The target is UPF0102 protein HKN18_11740, from Paracoccaceae.

Target sequence: MTGLANYHNGLAAEDAVELHYKRAGIEIFEERWRGAGGEIDLIGRDSDGLVFVEVKRSKTFARAAESLSRRQLSRIMLSAEDYVERMFPGQLVNMRIDLAMVDTSGQIKVLQNISIL

Starting minibinder: EDLEVPLRVRRGPGRSARLIARFRFDGNHYLLVIPFEAGDDDRAIDEADISFADASPSFQDALDQVRAAIRDVLRR

A model of the two together, with the target as the first chain:
């Protein structure tokens, strides 16, 4: 039951974040996409390019931001490269990675463009 | 100013490979991933040229540096 409850809580946070992006005019068209570095929570597009979103739920935004490690960012980037290879091979794309944080009250804060280069 | 273009070639199963270019320009991140077979380097270069032709004129000087870096990595 613990794993199922956590699974449902993760879905609610991702759904809330997806709605948040939609309201900002950003189309989300992939959810829980599995790539070479693991799962990407949301993939979307704005007018500038692709947006790869990591969703973190925590009691505070500070704890959520602190939980994102360099290793996790590298895994997300590896899956983003995998996505671009499969969907946009040979095409130059603009991209970013965002951290979407959801607190226990359902408030959302986004740190944009946290990609490592 | 010279553009830093960290380029990688990653090998996959058999003779499969992919060229990965990630770079920053004007505050944005760009990604180019070109799958190719080892030994077919000209195809990878041609695909980059096609993609670069669609970019705006203001971007073309930076893309010349990316093209040069791609050729350098593939000639090794």

All structures and effects of edits described here are computed predictions, not measurements.

Problem: The binder gets histidine in place of Val33, which rests against target Glu81, Val84 and Glu85, and asparagine in place of Glu47, which grazes target Gly90. Is this bad news for predicted binding?

Solution: Yes, very bad news. His33 keeps the backbone hydrogen bond to target Gly90 but loses target Val84, and Asn47 makes no lasting contact. A bulky polar ring may suit this spot poorly. The starting design remains the template for further edits.

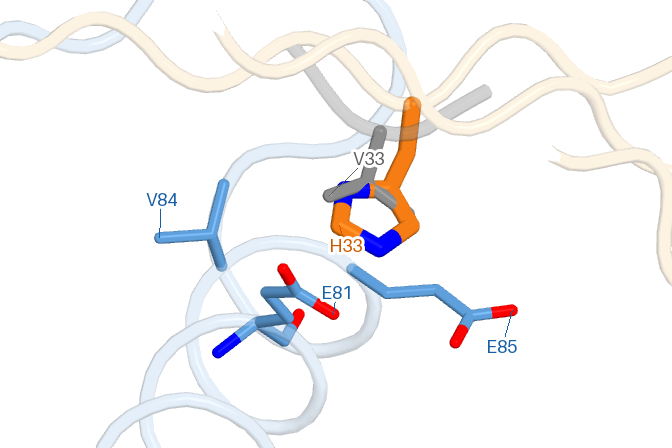
Histidine (orange) replaces binder Val33 (gray) beside target Glu81, Val84 and Glu85 (blue). Only one of the repeated predictions is pictured each time, with dashes for its possible hydrogen bonds; the description keeps to bonds found in a majority of the models.

Problem: Take methionine in place of binder His29, which contacts target Met95, Asn113 and Ser115, and alanine in place of Ser51, which hydrogen-bonds to target Leu92's backbone. How is binding expected to compare with the template's?

Solution: It is likely comparable, so the template stays. Both side-chain hydrogen bonds disappear, but Met29 holds on to target Met95, and new backbone bonds from binder Asp49 may compensate.

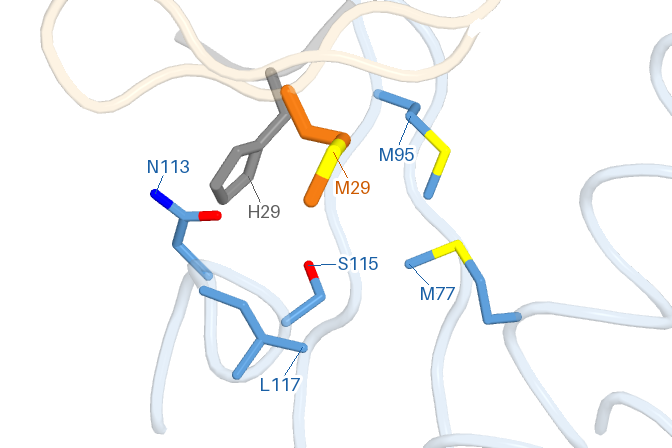
Methionine replaces binder His29 near target Met95, Asn113 and Ser115.

Problem: Should methionine in place of binder His29, again beside target Met95, and arginine in place of Glu47, grazing target Gly90, change predicted binding or leave it intact?

Solution: They change it for the better, and this mutant becomes the template. Met29 lies against target Met95 and Ser115, while Arg47 only brushes target Gly90. Methionine brings no gain alongside Ala51, so the charge reversal may help near this acidic surface.

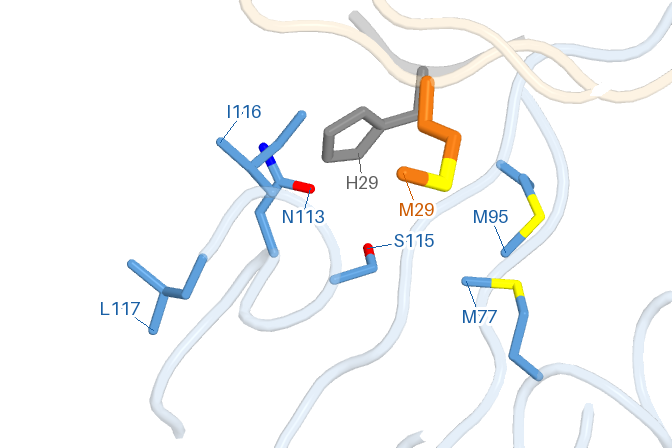
Methionine replaces binder His29 near target Met95, Ser115 and Ile116.

Problem: Binder Arg24 leans on target Ile116 and hydrogen-bonds to its backbone; binder Asp61 has no lasting contact. True or false: serine in place of Arg24 and proline in place of Asp61 boost predicted affinity.

Solution: False; it goes down, and neither edit is kept. Short Ser24 hardly reaches target Ile116, and proline may disturb the binder's second helix.

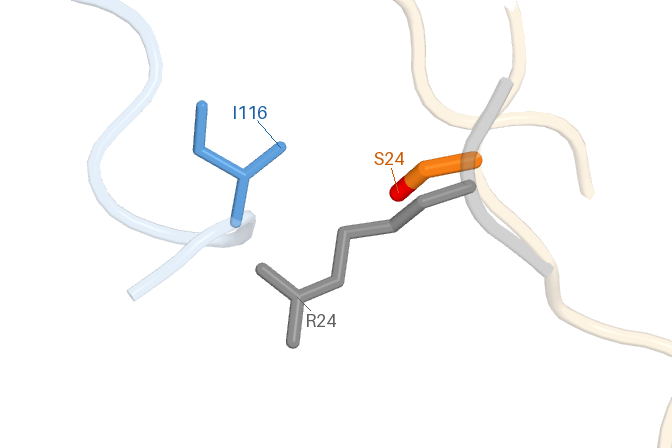
Serine replaces binder Arg24 beside target Ile116.

Problem: Consider isoleucine in place of binder Leu31, asparagine in place of Ile34 and histidine in place of Asp49. Leu31 contacts target Glu81, Val84, Val93 and Met95; Ile34 skims target Gly90; Asp49 shares backbone bonds with target Gly90 and Leu92. Is modelled binding raised, lowered or preserved?

Solution: It is sharply lowered, and the template stands. No reliable bound arrangement emerges, so contacts cannot explain the loss.

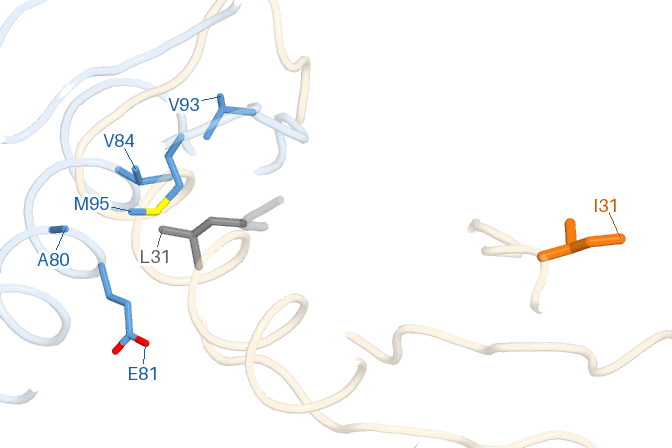
Isoleucine replaces binder Leu31, overlaid on the template's pose, near target Glu81, Val84 and Met95.

Problem: Neither Pro6 nor Arg76 of the binder steadily touches the target. Do alanine in place of Pro6 and glutamine in place of Arg76 make the predicted association less stable?

Solution: No, it becomes more stable, and both edits join the template. Ala6 brushes target Leu117, and binder Arg10 forms a salt bridge with target Glu81. Removing proline may regularize the first strand, though that edit is not tested alone.

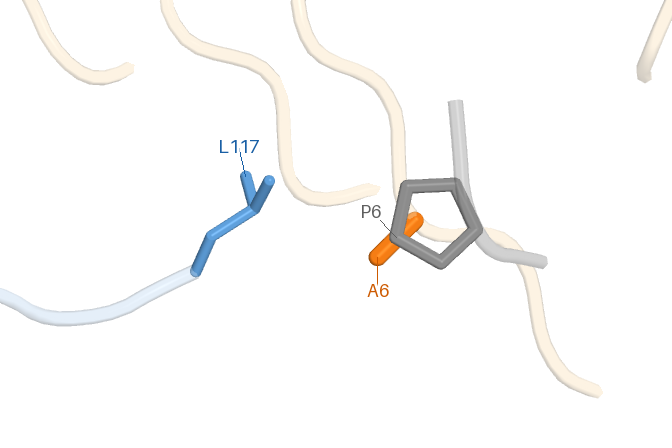
Alanine replaces binder Pro6 near target Leu117.

Problem: The binder gets isoleucine in place of Phe23, which presses on target Leu92; arginine in place of Asn28, which grazes target Asn94; and alanine in place of Ser51, now just brushing target Leu92. Is this bad news for predicted binding?

Solution: No, it is good news, and all three enter the template. Arg28 forms a salt bridge with target Asp48, Ala51 meets target Gln91, and Ile23 touches only lightly. Binder Tyr30 settles against target Leu92 and Val93, perhaps given room by the smaller Ile23. No single edit can be credited.

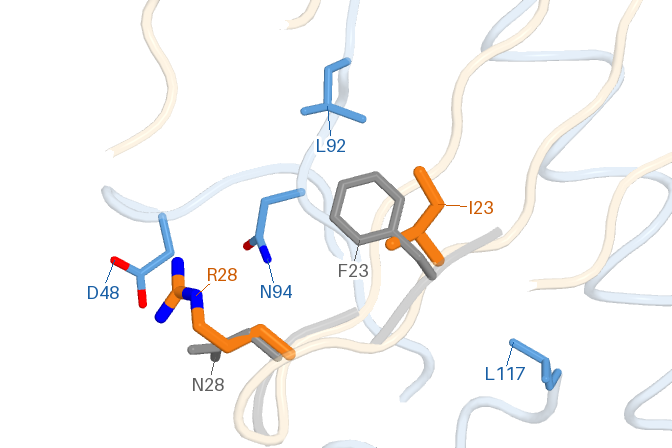
Isoleucine and arginine replace binder Phe23 and Asn28 near target Asp48, Leu92 and Asn94.

Problem: Take aspartate in place of binder Glu4, which rests on target Leu117, and glutamate in place of Arg24, now hydrogen-bonded to target Ser115's backbone. What is the expected binding outcome?

Solution: It is likely comparable, and the template is unchanged. Asp4 keeps its contact, while Glu24 loses the hydrogen bond, which therefore seems dispensable. That casts suspicion on Pro61 in the earlier Ser24 mutant.

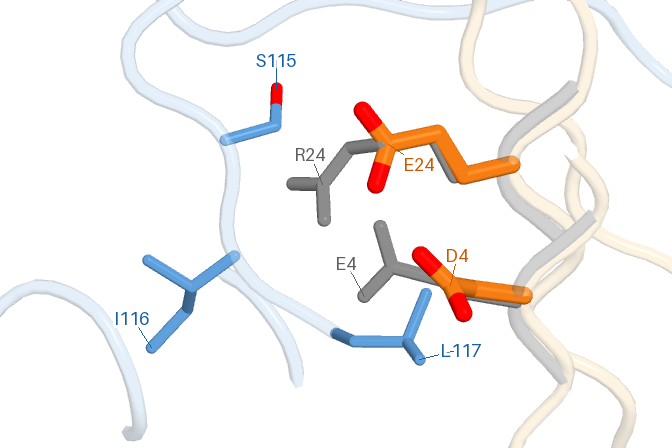
Glutamate and aspartate replace binder Arg24 and Glu4 near target Ser115 and Leu117.

Problem: Binder Ile20 lies against target Glu81, Arg47 skims target Gly90, and Phe59 touches target Leu92. Should threonine in place of Ile20, serine in place of Arg47 and tyrosine in place of Phe59 change predicted binding or leave it intact?

Solution: They change it much for the worse and are dropped. Thr20 still meets target Glu81, but Ser47 makes no lasting contact, and binder Tyr59 and Phe52 leave target Leu92. Added polarity may loosen the hydrophobic packing.

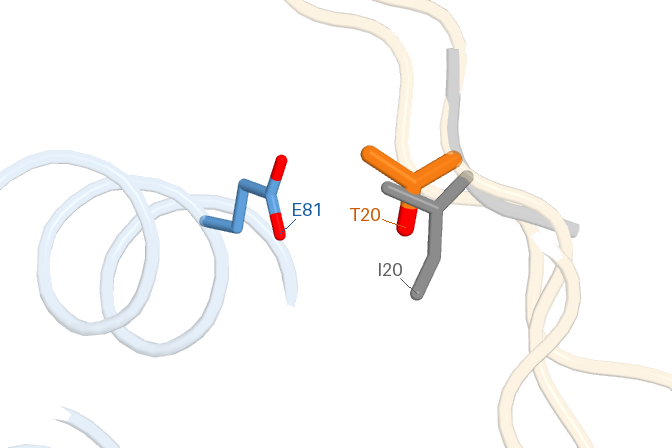
Threonine replaces binder Ile20 beside target Glu81.

Problem: Binder Arg8 forms a salt bridge with target Glu81, and Ile34 grazes target Gly90. True or false: proline in place of Arg8 and asparagine in place of Ile34 boost predicted affinity.

Solution: False; it falls steeply, so the template stays. Asn34 hydrogen-bonds to target Glu85, but the salt bridge vanishes and the binder shifts. Either edit could unsettle its strand.

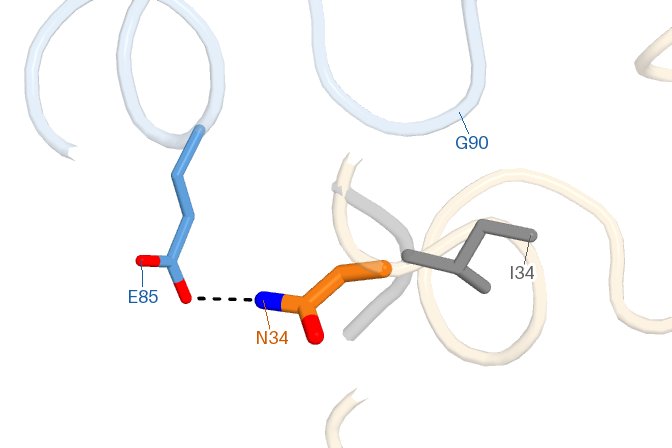
Asparagine replaces binder Ile34 near target Glu85 and Gly90.

Problem: Consider methionine in place of binder Arg22, which pairs with target Glu81 and lies along target Met77 and Leu117, plus leucine in place of Ala51, which touches target Gln91. Is modelled binding raised, lowered or preserved?

Solution: It is greatly lowered, and both edits are discarded. Each new residue keeps the packing contacts, but Met22 cannot form the salt bridge. The missing charge is a plausible cause, as is crowding by Leu51.

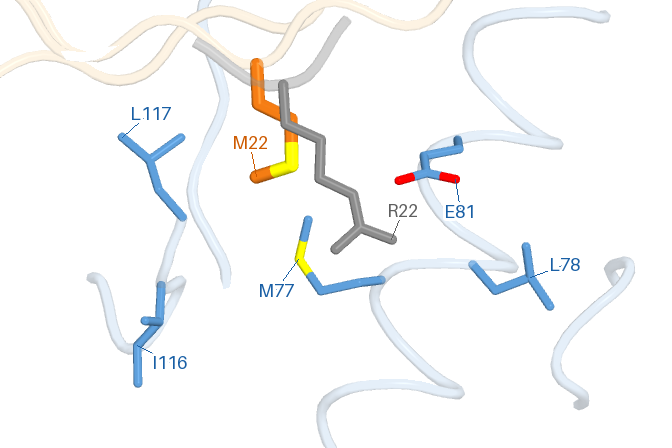
Methionine replaces binder Arg22 near target Met77, Glu81 and Leu117.

Problem: Binder Glu4 touches target Leu117, Arg28 pairs with target Asp48, and Ile34 skims target Gly90. Do arginine in place of Glu4, asparagine in place of Arg28 and valine in place of Ile34 destabilize the predicted association?

Solution: No, stability is about the same, and the template holds. Arg4 and Val34 keep the old contacts. Asn28 gives up the salt bridge, suggesting that it contributes little.

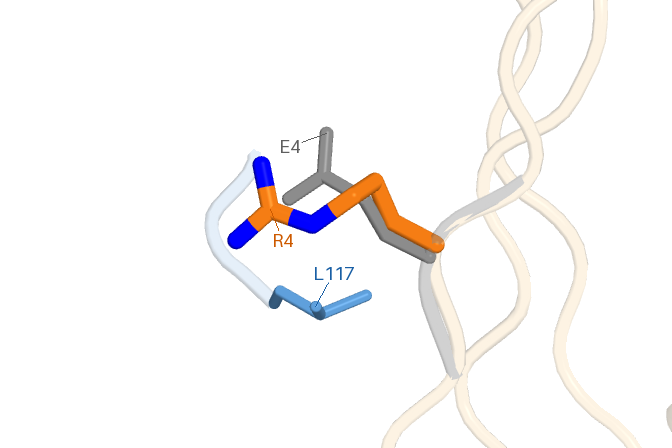
Arginine replaces binder Glu4 beside target Leu117.

Problem: The binder gets isoleucine in place of Val5, which brushes target Leu117; glutamine in place of Arg28, partner of target Asp48; and leucine in place of Met29, which contacts target Asn94, Met95 and Ser115 through Leu117. Is this bad news for predicted binding?

Solution: No, neither good nor bad; the template stays. Ile5 remains peripheral, and Gln28 hydrogen-bonds to target Asn94. Leu29 trades the target's tail for target Met77 while keeping its backbone bond to target Met95, which may be enough.

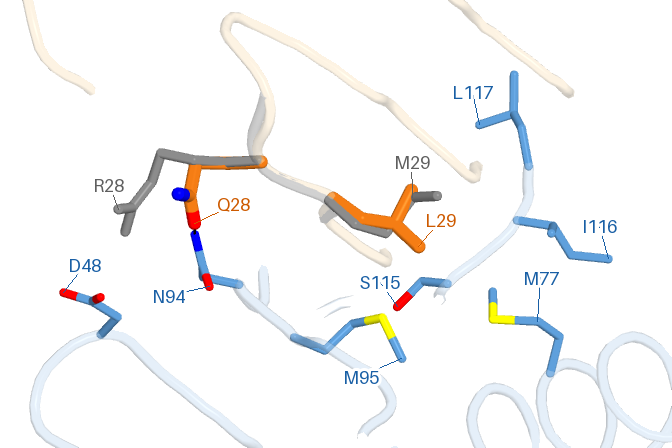
Leucine and glutamine replace binder Met29 and Arg28 near target Asp48, Met77, Asn94 and Met95.

Problem: Take leucine in place of binder Met29, against target Met95 and the tail, and arginine in place of Ile34, grazing target Gly90. How is binding expected to compare?

Solution: It is likely much impaired, and the mutant is set aside. Arg34 still only grazes, but binder Ala51 and Phe52 lose target Gln91 and Leu92. Since the previous mutant tolerates Leu29, the likelier cause is Arg34, perhaps disrupting the binder's own packing.

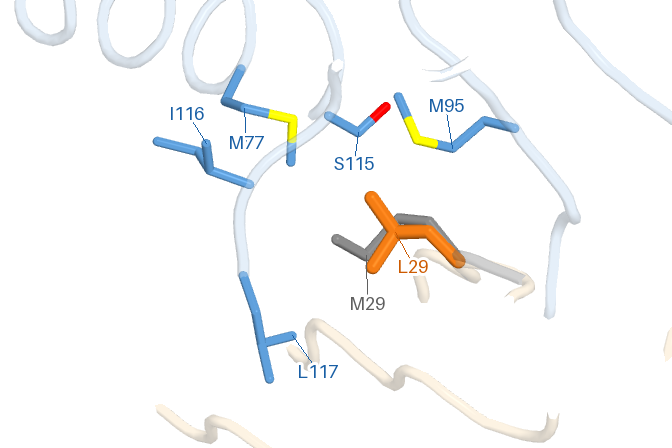
Leucine replaces binder Met29 near target Met77 and Met95.

Problem: Should tyrosine in place of binder Val5, brushing target Leu117, and methionine in place of Arg8, paired with target Glu81, change predicted binding or leave it intact?

Solution: They leave it essentially intact and are not adopted. Both new residues touch only lightly, while binder Arg10 forms a salt bridge with target Glu81, possibly covering for Arg8.

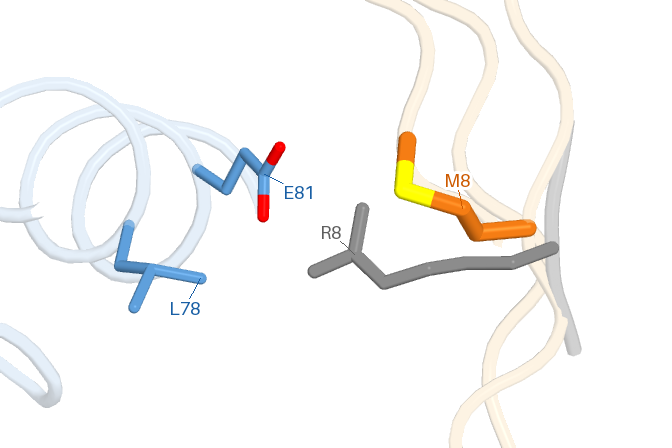
Methionine replaces binder Arg8 near target Leu78 and Glu81.

Problem: Binder Arg18 and Arg28 form salt bridges with target Glu85 and Asp48, respectively. True or false: lysine in place of Arg18 and histidine in place of Arg28 boost predicted affinity.

Solution: False; it stays about level, and the template is retained. Lys18 preserves its salt bridge, so either positive side chain seems to serve. His28 hydrogen-bonds to target Asn94 instead.

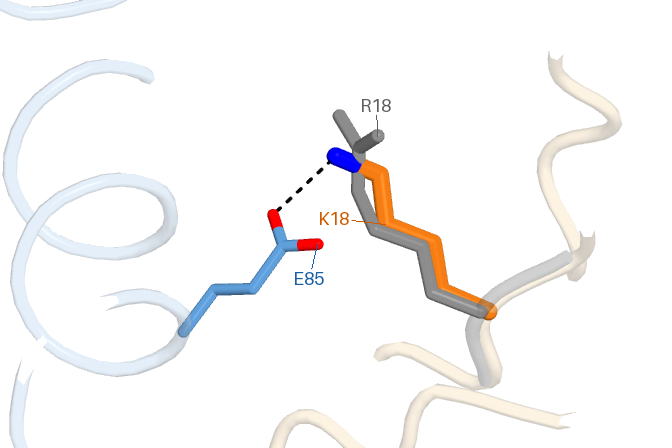
Lysine replaces binder Arg18 beside target Glu85.

The best design carries Ala6, Ile23, Arg28, Met29, Arg47, Ala51 and Gln76. It has a confidently modelled interface and is predicted to bind far better than the start.

Final sequence: EDLEVALRVRRGPGRSARLIARIRFDGRMYLLVIPFEAGDDDRAIDRADIAFADASPSFQDALDQVRAAIRDVLRQ

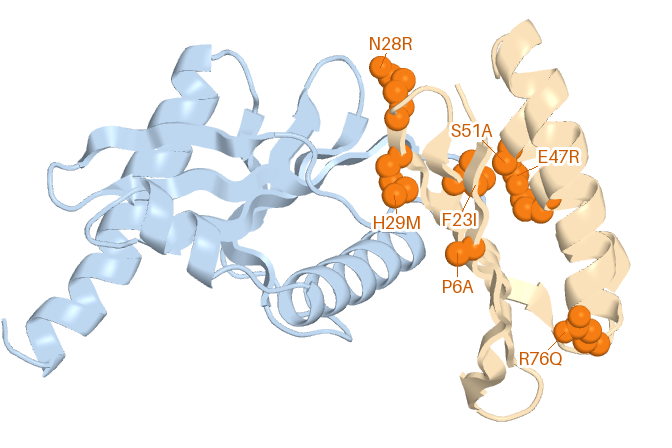
The final complex shows the target in pale blue and the binder in pale orange, with changed side chains as orange spheres.

The predictions favor a binder strand whose positions 29, 31 and 33 share backbone hydrogen bonds with target Met95, Val93 and Gly90 and carry hydrophobic side chains: methionine or leucine, then leucine, then valine. They also favor positive charges at binder positions 18 and 22, facing target Glu85 and Glu81, with support from Arg8 or Arg10. Binder Tyr30, Phe52 and Phe59 surround target Leu92, and position 34 appears to need isoleucine or valine. Binder positions 4, 5, 24 and 28 tolerate variety.

Because the edits come in groups, the warnings are inferences: in the binder, avoid proline within strands or helices, polar residues at 20, 33, 34 or 59, lost charge at 22 and extra bulk at 51.